Edits to an antibody Fv against a Streptomyces DUF1508 domain-containing protein

Target, the DUF1508 domain-containing protein: MTVTKDVDGADGGERPDTSGARCRIDVDADGAYSWRVVAQNGRVVAVSARPYGEYGHCRSAFETLCRDHAELAGAVQHTAGGNGWMWLLRDAAGGVVAVSARPYERHSTCRAAWQRFRALLTDMVEVTGSCP

Starting Fv, with heavy (HC) and light (LC) chains each numbered sequentially: VH: QVQLQESGPGLVKPSETLSLTCTVSGGFISRDYWSWVRQPPGKGLEWIGYIDDSRNTYYNPSLKSRLTISVDMSKSQFSLTLSSATAADTAVYYCARSSPELPPGTIDYWGQGTLVTVSS VL: DIVMTQSPLSLPVTPGEPASISCRSSQSAGYPDRPQRLAWYLQKPGQSPQLLIYLMLLRFSGVPDRFSGSGSGTDFTLKISRVEAEDVGVYYCMQIRYKSNTFGQGTRLEIK

Predicted structure:
């Protein structure tokens, strides 16, 4: 129920509550598939760290991330320019699987952002991780 | 700790095939991306290609028609062949690793390099 | 094909002074709203290249904090806040894409 289509543009109707972020899978000019998580406000909060050659592989990778989110290790890193923080999410073997879409001004904000991202993954597992 | 060692003939005749092998020790070849990069004497770095963790290969378009990169898991080796060699292929050839601890495609470790001269 | 253009190609620097190296991509390598996959490398005389900066912004382990990276879109910069003698060498940017990677032509940093 987290992904809905607007069936009309009527101002009097409310869109169904999507209750969180959505996963989008894109293909670029190189033919690479990647996923991104878009918050309710339209901001991209997380992106795949890896490109994928096929849509199905990309979708399966995101679904695995949702199922296994508790096994992932988050790290907050200071940017080299000194004015920001980014988070990286690693699988059990230490491989980077997800990164923050943008730097954050404070370490605490960056840490909170990755914690919120983990919470969003929990919600997406309950809705069976429907990517378009 | 991971180590990379390039090996192969240092001299290749024109029109022959340039062949190099990179031997990997101290790590698992199956998770990393493996790259070849070359540097003609006195010139800059040129990316040749890589093989990803699903064994797909990606090649520099200017070399693609002559180029093969492959992996041999049982020997912990990956290889480069470049057919129809010319003097323009004279360079130091580096094998290189992109570890899973960095975003894919970022080279974090380089071999020592080996000079290959294409000359009659 | 992507072309990475570095400037300057030769950079003489007095020790202790700052240095700045620019790299420009002929095309954006990235997707909208995601980190730029750009790396910086140093090749010291007689050595293999070594990684300095990845994801445009992150310093690799063991790299001194006088090195920093920045940029947006197609324009990227490596800065050295205070050049030391061991910083001599050729600096390369590299744009990382799915099917190919592209090096800039290099910037030779020298002590004058």
């Amino acid at each position: 129920m987290t992904v809905t289509k607007d069936v009309d543009g009527a101002d009097g109707g409310e869109r169904p509550d999507t209750s969180g972020a959505r996963c989008r899978i894109d293909v670029d000019a190189d033919g690479a598939y990647s996923w991104r998580v878009v918050a309710q406000n339209g901001r991209v909060v997380a992106v795949s760290a890896r490109p994928y050659g096929e849509y199905g592989h990309c979708r399966s990778a995101f679904e695995t991330l949702c199922r296994d989110h508790a096994e992932l290790a988050g790290a907050v890193q200071h940017t080299a320019g000194g004015n920001g923080w980014m988070w990286l999410l690693r699988d059990a073997a230490g491989g980077v699987v997800a990164v923050s879409a943008r730097p954050y001004e404070r370490h605490s904000t960056c840490r909170a952002a990755w914690q919120r991202f983990r919470a969003l993954l929990t919600d997406m597992v309950e809705v069976t991780g429907s990517c378009p | 700790q991971v180590q990379l060692q390039e090996s192969g003939p240092g001299l290749v005749k024109p029109s022959e095939t340039l062949s190099l092998t990179c031997t990997v020790s101290g790590g698992f070849i199956s998770r990393d991306y493996w790259s070849w990069v070359r540097q003609p004497p006195g010139k800059g770095l040129e990316w040749i290609g890589y093989i990803d963790d699903s064994r797909n290969t990606y090649y520099n378009p200017s070399l693609k028609s002559r180029l093969t990169i492959s992996v041999d898991m049982s020997k912990s080796q990956f290889s480069l062949t470049l057919s129809s060699a010319t003097a323009a292929d004279t360079a130091v050839y580096y094998c290189a690793r992109s570890s899973p601890e960095l975003p894919p495609g970022t080279i974090d470790y380089w071999g020592q390099g080996t000079l290959v001269t294409v000359s009659s | 094909d992507i072309v990475m253009t570095q400037s300057p190609l030769s950079l003489p620097v007095t020790p202790g002074e700052p240095a700045s190296i620019s790299c420009r991509s002929s095309q954006s390598a990235g997707y909208p709203d995601r980190p730029q996959r750009l790396a910086w490398y140093l090749q010291k005389p007689g050595q293999s290249p070594q990684l300095l900066i990845y994801l445009m912004l992150l310093r690799f382990s063991g790299v001194p904090d006088r090195f920093s990276g920045s940029g947006s879109g197609t324009d990227f910069t490596l800065k050295i806040s205070r050049v030391e003698a061991e910083d001599v060498g050729v600096y390369y940017c590299m744009q990382i894409r799915y099917k190919s990677n592209t090096f800039g032509q290099g910037t030779r940093l020298e002590i004058k």

All structures and effects on binding described here came from computation, and none was measured.

The first mutant, LC R34G with LC K99T, was computed to be unfavorable. LC Arg34, in CDR-L1, had hydrogen-bonded to target Ser34 and lain against target Val47, and glycine did neither. LC position 99 only grazed target Asp30 with either side chain, so losing the arginine seemed the likelier cause.

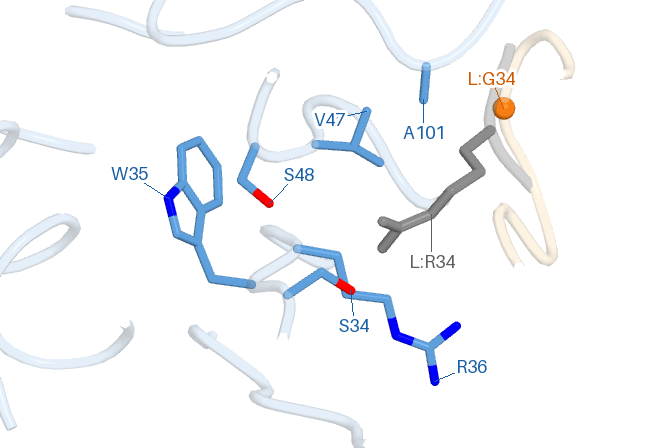
LC R34G near target Ser34, Val47 and Ala101, with the old side chain gray, the new one orange and target residues blue. Here and below, any dashes link polar atoms that lie close in one sampled model; a bond that most other predictions lack is treated as absent in the text.

HC E101S together with LC M56E was computed to be favorable and became the parent. HC position 101, in CDR-H3, bonded to target Arg90 through its backbone, so serine kept that link. LC position 56 made no lasting contact before or after. Elsewhere, LC Arg37 settled against target Pro51, but the contacts did not clearly explain the gain.

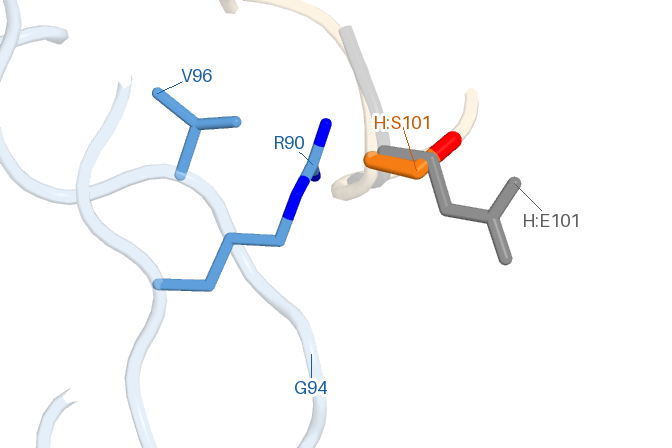
HC E101S with target Arg90, Gly94 and Val96.

Combining HC S101Y and LC Y98F gave an unfavorable prediction. HC Tyr101 kept the backbone bond and reached target Gly94. In CDR-L3, LC Phe98 still covered target Ala32, Pro51, Tyr52 and Gly53, but without a hydroxyl it could not bond to the Gly53 backbone. The salt bridge from HC Arg31 to target Asp91 also opened, and either polar loss may have mattered.

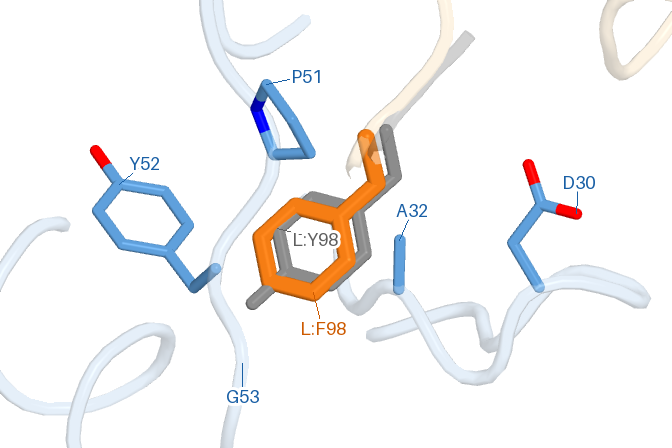
LC Y98F with target Ala32, Pro51, Tyr52 and Gly53.

LC R34N with LC L57I was computed to be strongly unfavorable. Asparagine, shorter and neutral, gave up the arginine's salt bridge to target Asp26, bond to Ser34 and packing on Val47. In CDR-L2, LC Ile57 traded target Pro103 for Thr79, Met86 and a backbone bond with Ala80. The HC Arg31 bridge was lost too. Removing LC Arg34 again looked costly, though it was never tested alone.

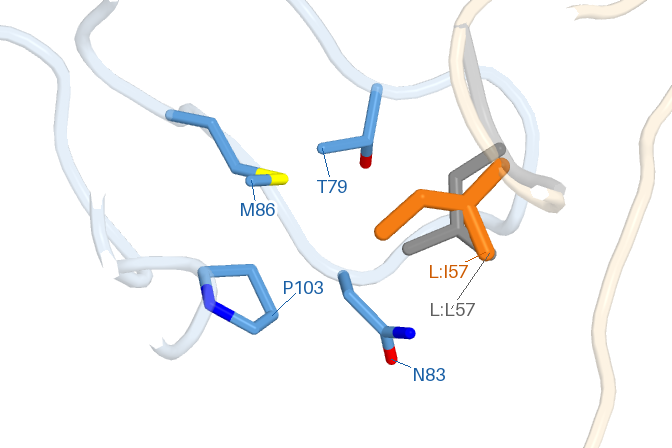
LC L57I with target Thr79, Met86 and Pro103.

The mutant carrying HC R31K and LC P35G came out strongly unfavorable, with no reliably modelled complex. In the parent, HC Arg31 had paired with target Asp91 and touched Ala93, while LC Pro35 rested on target Met86 and Ala101. Glycine may have loosened CDR-L1, or lysine may have been a poor substitute for arginine.

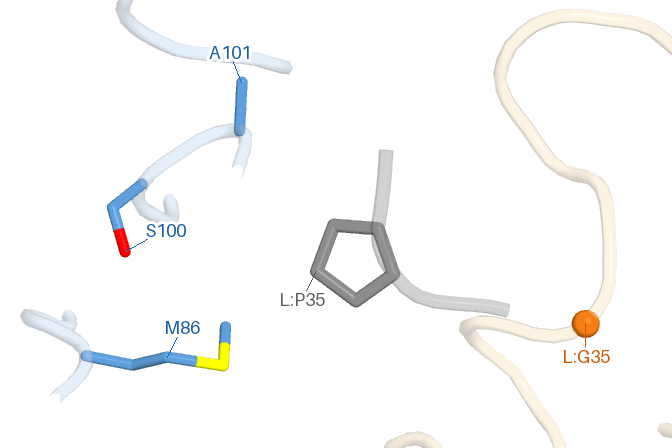
LC P35G near target Met86, Ser100 and Ala101, with the mutant laid onto the parent's pose.

On its own, HC G105F was computed to be favorable and was carried forward. The CDR-H3 glycine had made no stable contact, whereas phenylalanine lay against target Arg50, replacing HC Pro104 there. Aromatic rings suit arginine's flat, charged end and its aliphatic stem. The rest of the loop seemed to benefit as well, since HC Pro100 reached target Gly95 and HC Pro103 met target Ala49 and Val96.

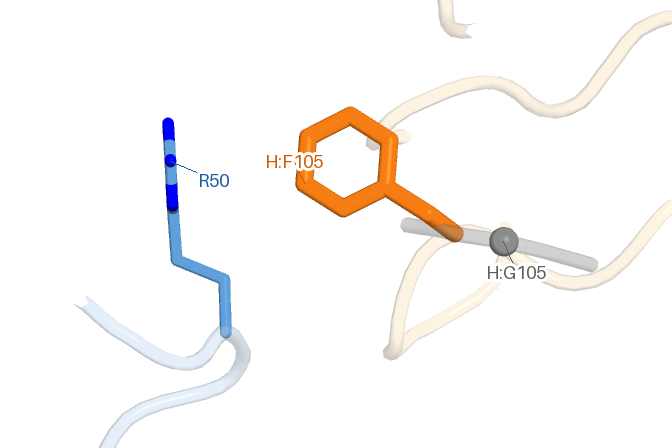
HC G105F beside target Arg50.

HC I29S plus HC S101I was computed to be about neutral, so the parent stayed. HC position 29 remained off the target, and HC Ile101 made the same backbone bond to target Arg90 as serine. A new salt bridge between LC Arg37 and target Asp28 brought no net gain.

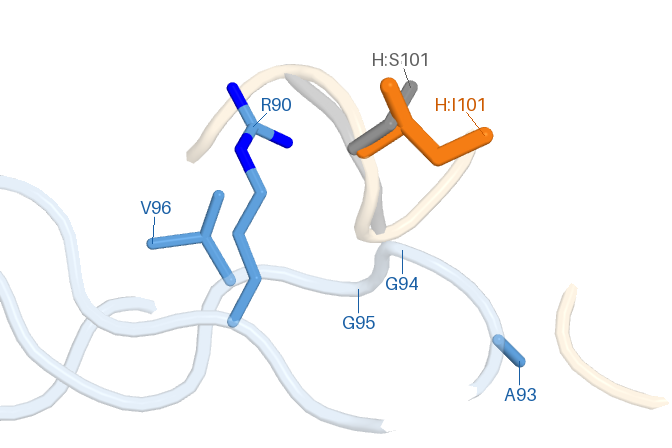
HC S101I with target Arg90, Gly94 and Val96.

A strongly unfavorable prediction followed HC Y33G with LC R97V, and the complex could not be placed with confidence. Valine could not supply the salt bridge that LC Arg97 had made to target Asp30. HC Tyr33 had only brushed target Arg50, but glycine removed a whole ring from CDR-H1. Either edit could have been responsible.

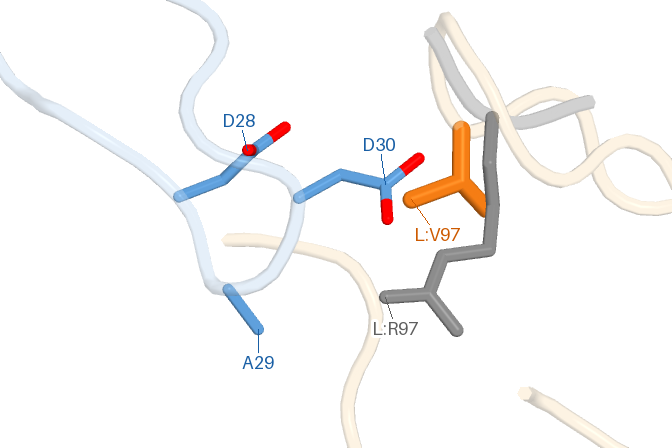
LC R97V near target Asp28, Ala29 and Asp30.

HC S101I, this time with LC D33W, was computed to be unfavorable. The backbone bond to target Arg90 persisted. LC Asp33 had touched target Val44, and tryptophan spread further, over Asp26, Arg36 and Val47. However, LC Tyr31 left target Thr2 and Asp26, and LC Arg34 lost its bridge to Asp26. Since isoleucine had been tolerated earlier, the bulky indole probably displaced useful neighbors.

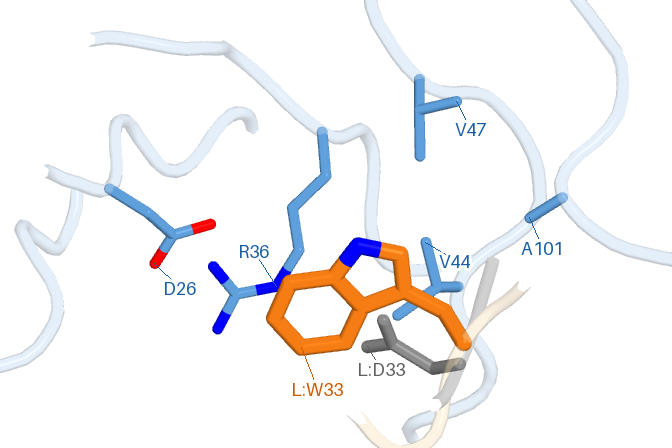
LC D33W with target Asp26, Arg36, Val44 and Val47.

Pairing LC P35R with LC R59Y was strongly unfavorable in the calculation and left no trustworthy pose. The first edit put a long, charged side chain where proline had met nonpolar target Met86 and Ala101. The second replaced a CDR-L2 arginine that had bonded to target Gln77 and the Ala80 backbone. Their effects could not be separated.

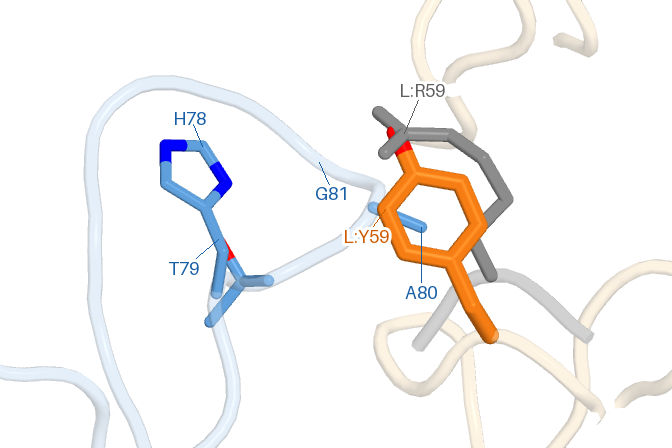
LC R59Y near target His78, Thr79, Ala80 and Gly81.

HC F105G with LC E56A was computed to be unfavorable. Restoring glycine removed the ring from target Arg50, and HC Pro100 and Pro103 lost the contacts they had gained with it. LC position 56 still stayed clear of the target. This mirror image of the earlier gain pointed to the phenylalanine.

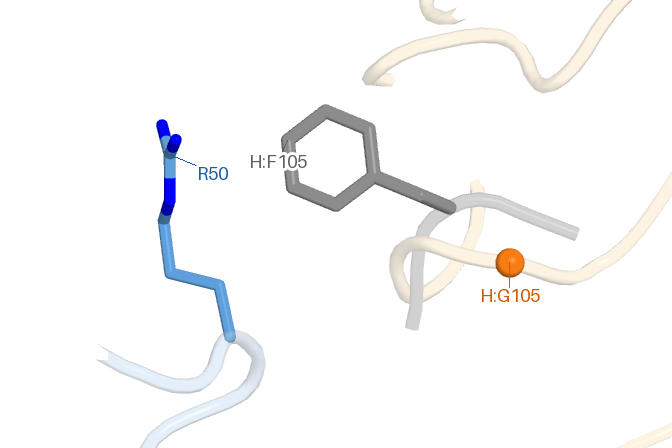
HC F105G beside target Arg50.

For LC Y54S with LC L58V, the computed effect was strongly unfavorable, and no dependable complex emerged. Framework LC Tyr54 had sat at the edge of target Gln77, while LC Leu58 had covered target Gln77, Thr79, Met86 and Leu88. Shrinking both plausibly left this partly hydrophobic strand surface poorly filled.

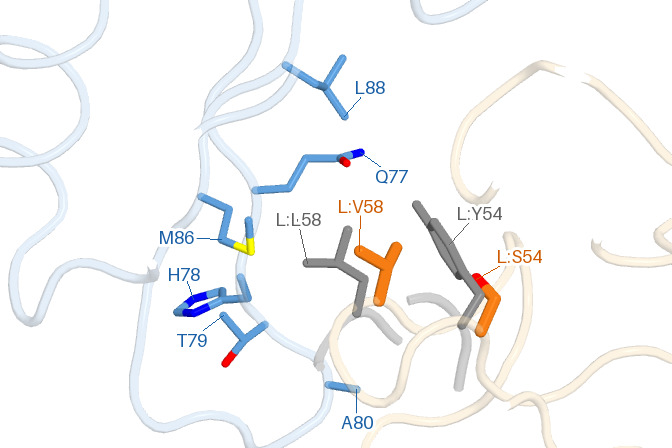
LC L58V and LC Y54S near target Gln77, Thr79, Met86 and Leu88.

The single edit LC G30S made essentially no computed difference and was not kept. Neither residue held on to the target. Next door, LC Tyr31 exchanged packing on target Thr2 for a bond to the target Val27 backbone, apparently an even trade.

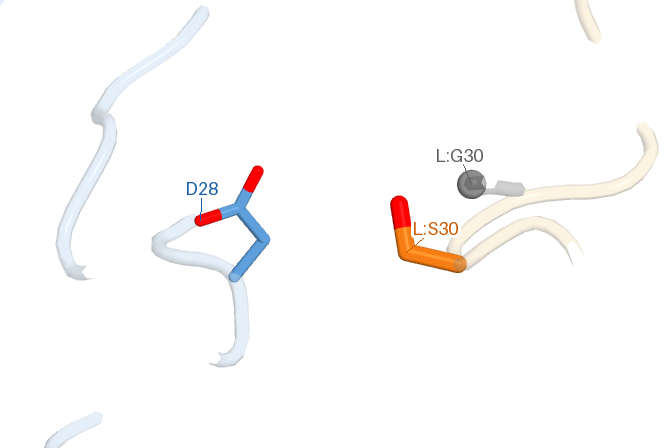
LC G30S near target Asp28.

HC Y33T alone was computed to be strongly unfavorable. Threonine lost the tyrosine's marginal contact with target Arg50, which hardly explained so large an effect. CDR-H3 changed too: HC Pro100 left target Gly95, and HC Pro103 left target Ala49 and Val96, while HC Pro104 moved onto target Ala49 and Arg50. The tyrosine ring may therefore have been supporting that loop.

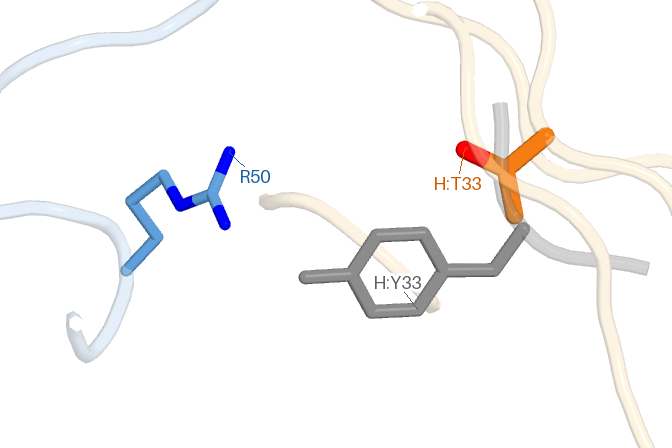
HC Y33T near target Arg50.

Together, HC P104K and LC L55M proved strongly unfavorable in the model. Unlike the lightly touching proline, HC Lys104 formed a backbone bond with target Ala49, and LC Met55 met target Val99 just as leucine had. HC Pro100 lost target Gly95, but the contacts accounted poorly for the drop. A more flexible CDR-H3, or a positive charge near target Arg50, may have contributed.

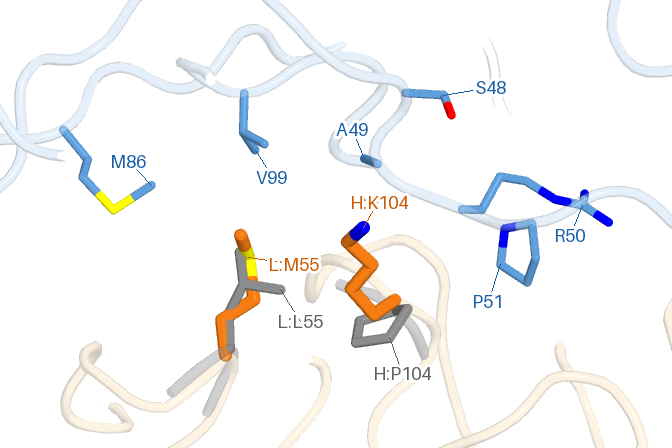
HC P104K and LC L55M with target Ala49, Arg50, Pro51 and Val99.

By itself, LC P35K was computed to be unfavorable. Lysine found no stable partner where proline had nestled against target Met86 and Ala101. LC Arg34 also lost target Asp26 and Val47, and LC Tyr98 slipped off target Tyr52. Proline thus appeared both to fill a nonpolar spot and to position CDR-L1, consistent with the glycine and arginine mutants.

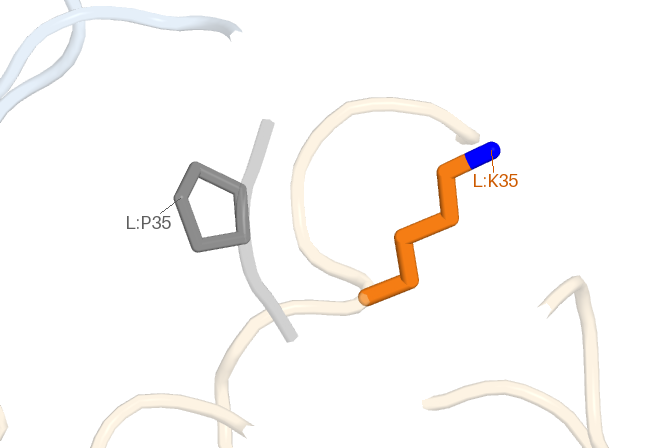
LC P35K, with the parent laid onto the mutant's pose and no target residue close enough to draw.

LC Y31P with LC R37F was computed to be favorable and replaced the parent. LC Pro31 kept contact with target Asp26 but gave up the tyrosine's bond to target Thr2. LC Phe37 lay across target Ala49, Arg50 and Pro51, a stretch the arginine had scarcely engaged. LC Arg34 lost its bridge to target Asp26, but bonded to the Ser48 backbone and moved clear of the like-charged Arg36. The bridge from HC Asp53 to target Arg50 also disappeared. Better packing may have outweighed these losses, though neither edit was isolated.

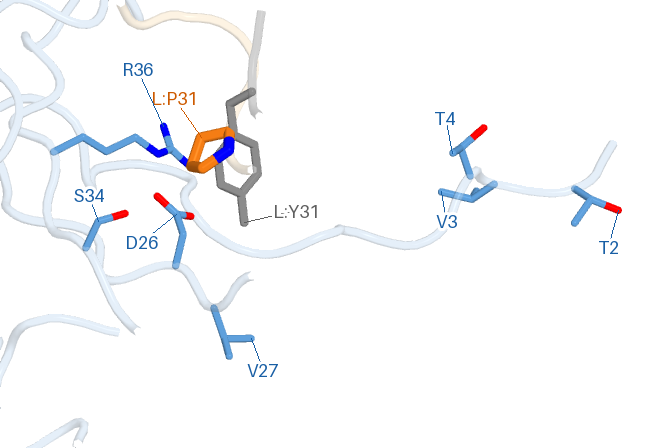
LC Y31P with target Thr2, Asp26, Val27 and Arg36.

That mutant was the best design overall, carrying HC E101S and G105F with LC Y31P, R37F and M56E. Its complex was modelled confidently, and its predicted binding was far better than that of the starting Fv.

Final sequence: VH: QVQLQESGPGLVKPSETLSLTCTVSGGFISRDYWSWVRQPPGKGLEWIGYIDDSRNTYYNPSLKSRLTISVDMSKSQFSLTLSSATAADTAVYYCARSSPSLPPFTIDYWGQGTLVTVSS VL: DIVMTQSPLSLPVTPGEPASISCRSSQSAGPPDRPQFLAWYLQKPGQSPQLLIYLELLRFSGVPDRFSGSGSGTDFTLKISRVEAEDVGVYYCMQIRYKSNTFGQGTRLEIK

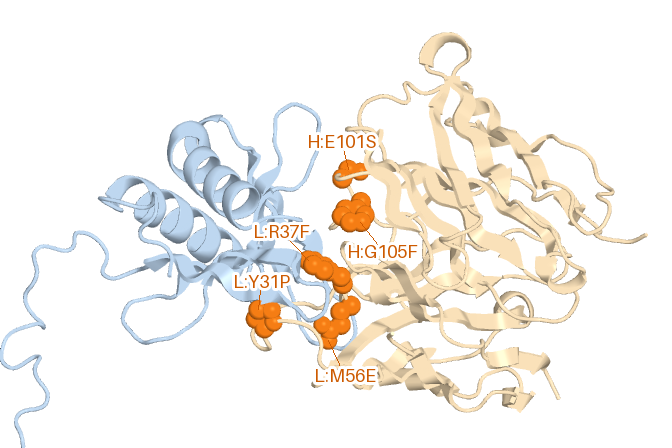
The final complex, with the target pale blue, the binder pale orange and side chains that differ from the start as orange spheres.

The predictions favored aromatic and proline packing around the target's Ala49–Pro51 loop. Phenylalanine at HC 105 had the clearest support, with phenylalanine at LC 37 supported as part of a pair. HC Tyr33, which ended up hydrogen-bonded to target Arg50, was best kept, as was the proline-rich CDR-H3. On the target's strands, the favored residues were LC Pro35 against Met86 and Ala101 and, on evidence from paired edits, LC Tyr54 and Leu58 near Gln77.

Paired edits also argued for keeping the polar partners: HC Arg31 for target Asp91, LC Arg97 for Asp30, LC Arg34 along Val47, LC Arg59 at Ala80, and LC Tyr98 beside Gly53. HC position 101 bonded through its backbone and appeared to accept serine or isoleucine, while LC position 30 tolerated serine. The predictions disfavored replacing LC Pro35 with flexible or charged residues, shrinking HC Tyr33, and adding bulk at LC position 33, where wider contact came at its neighbors' expense.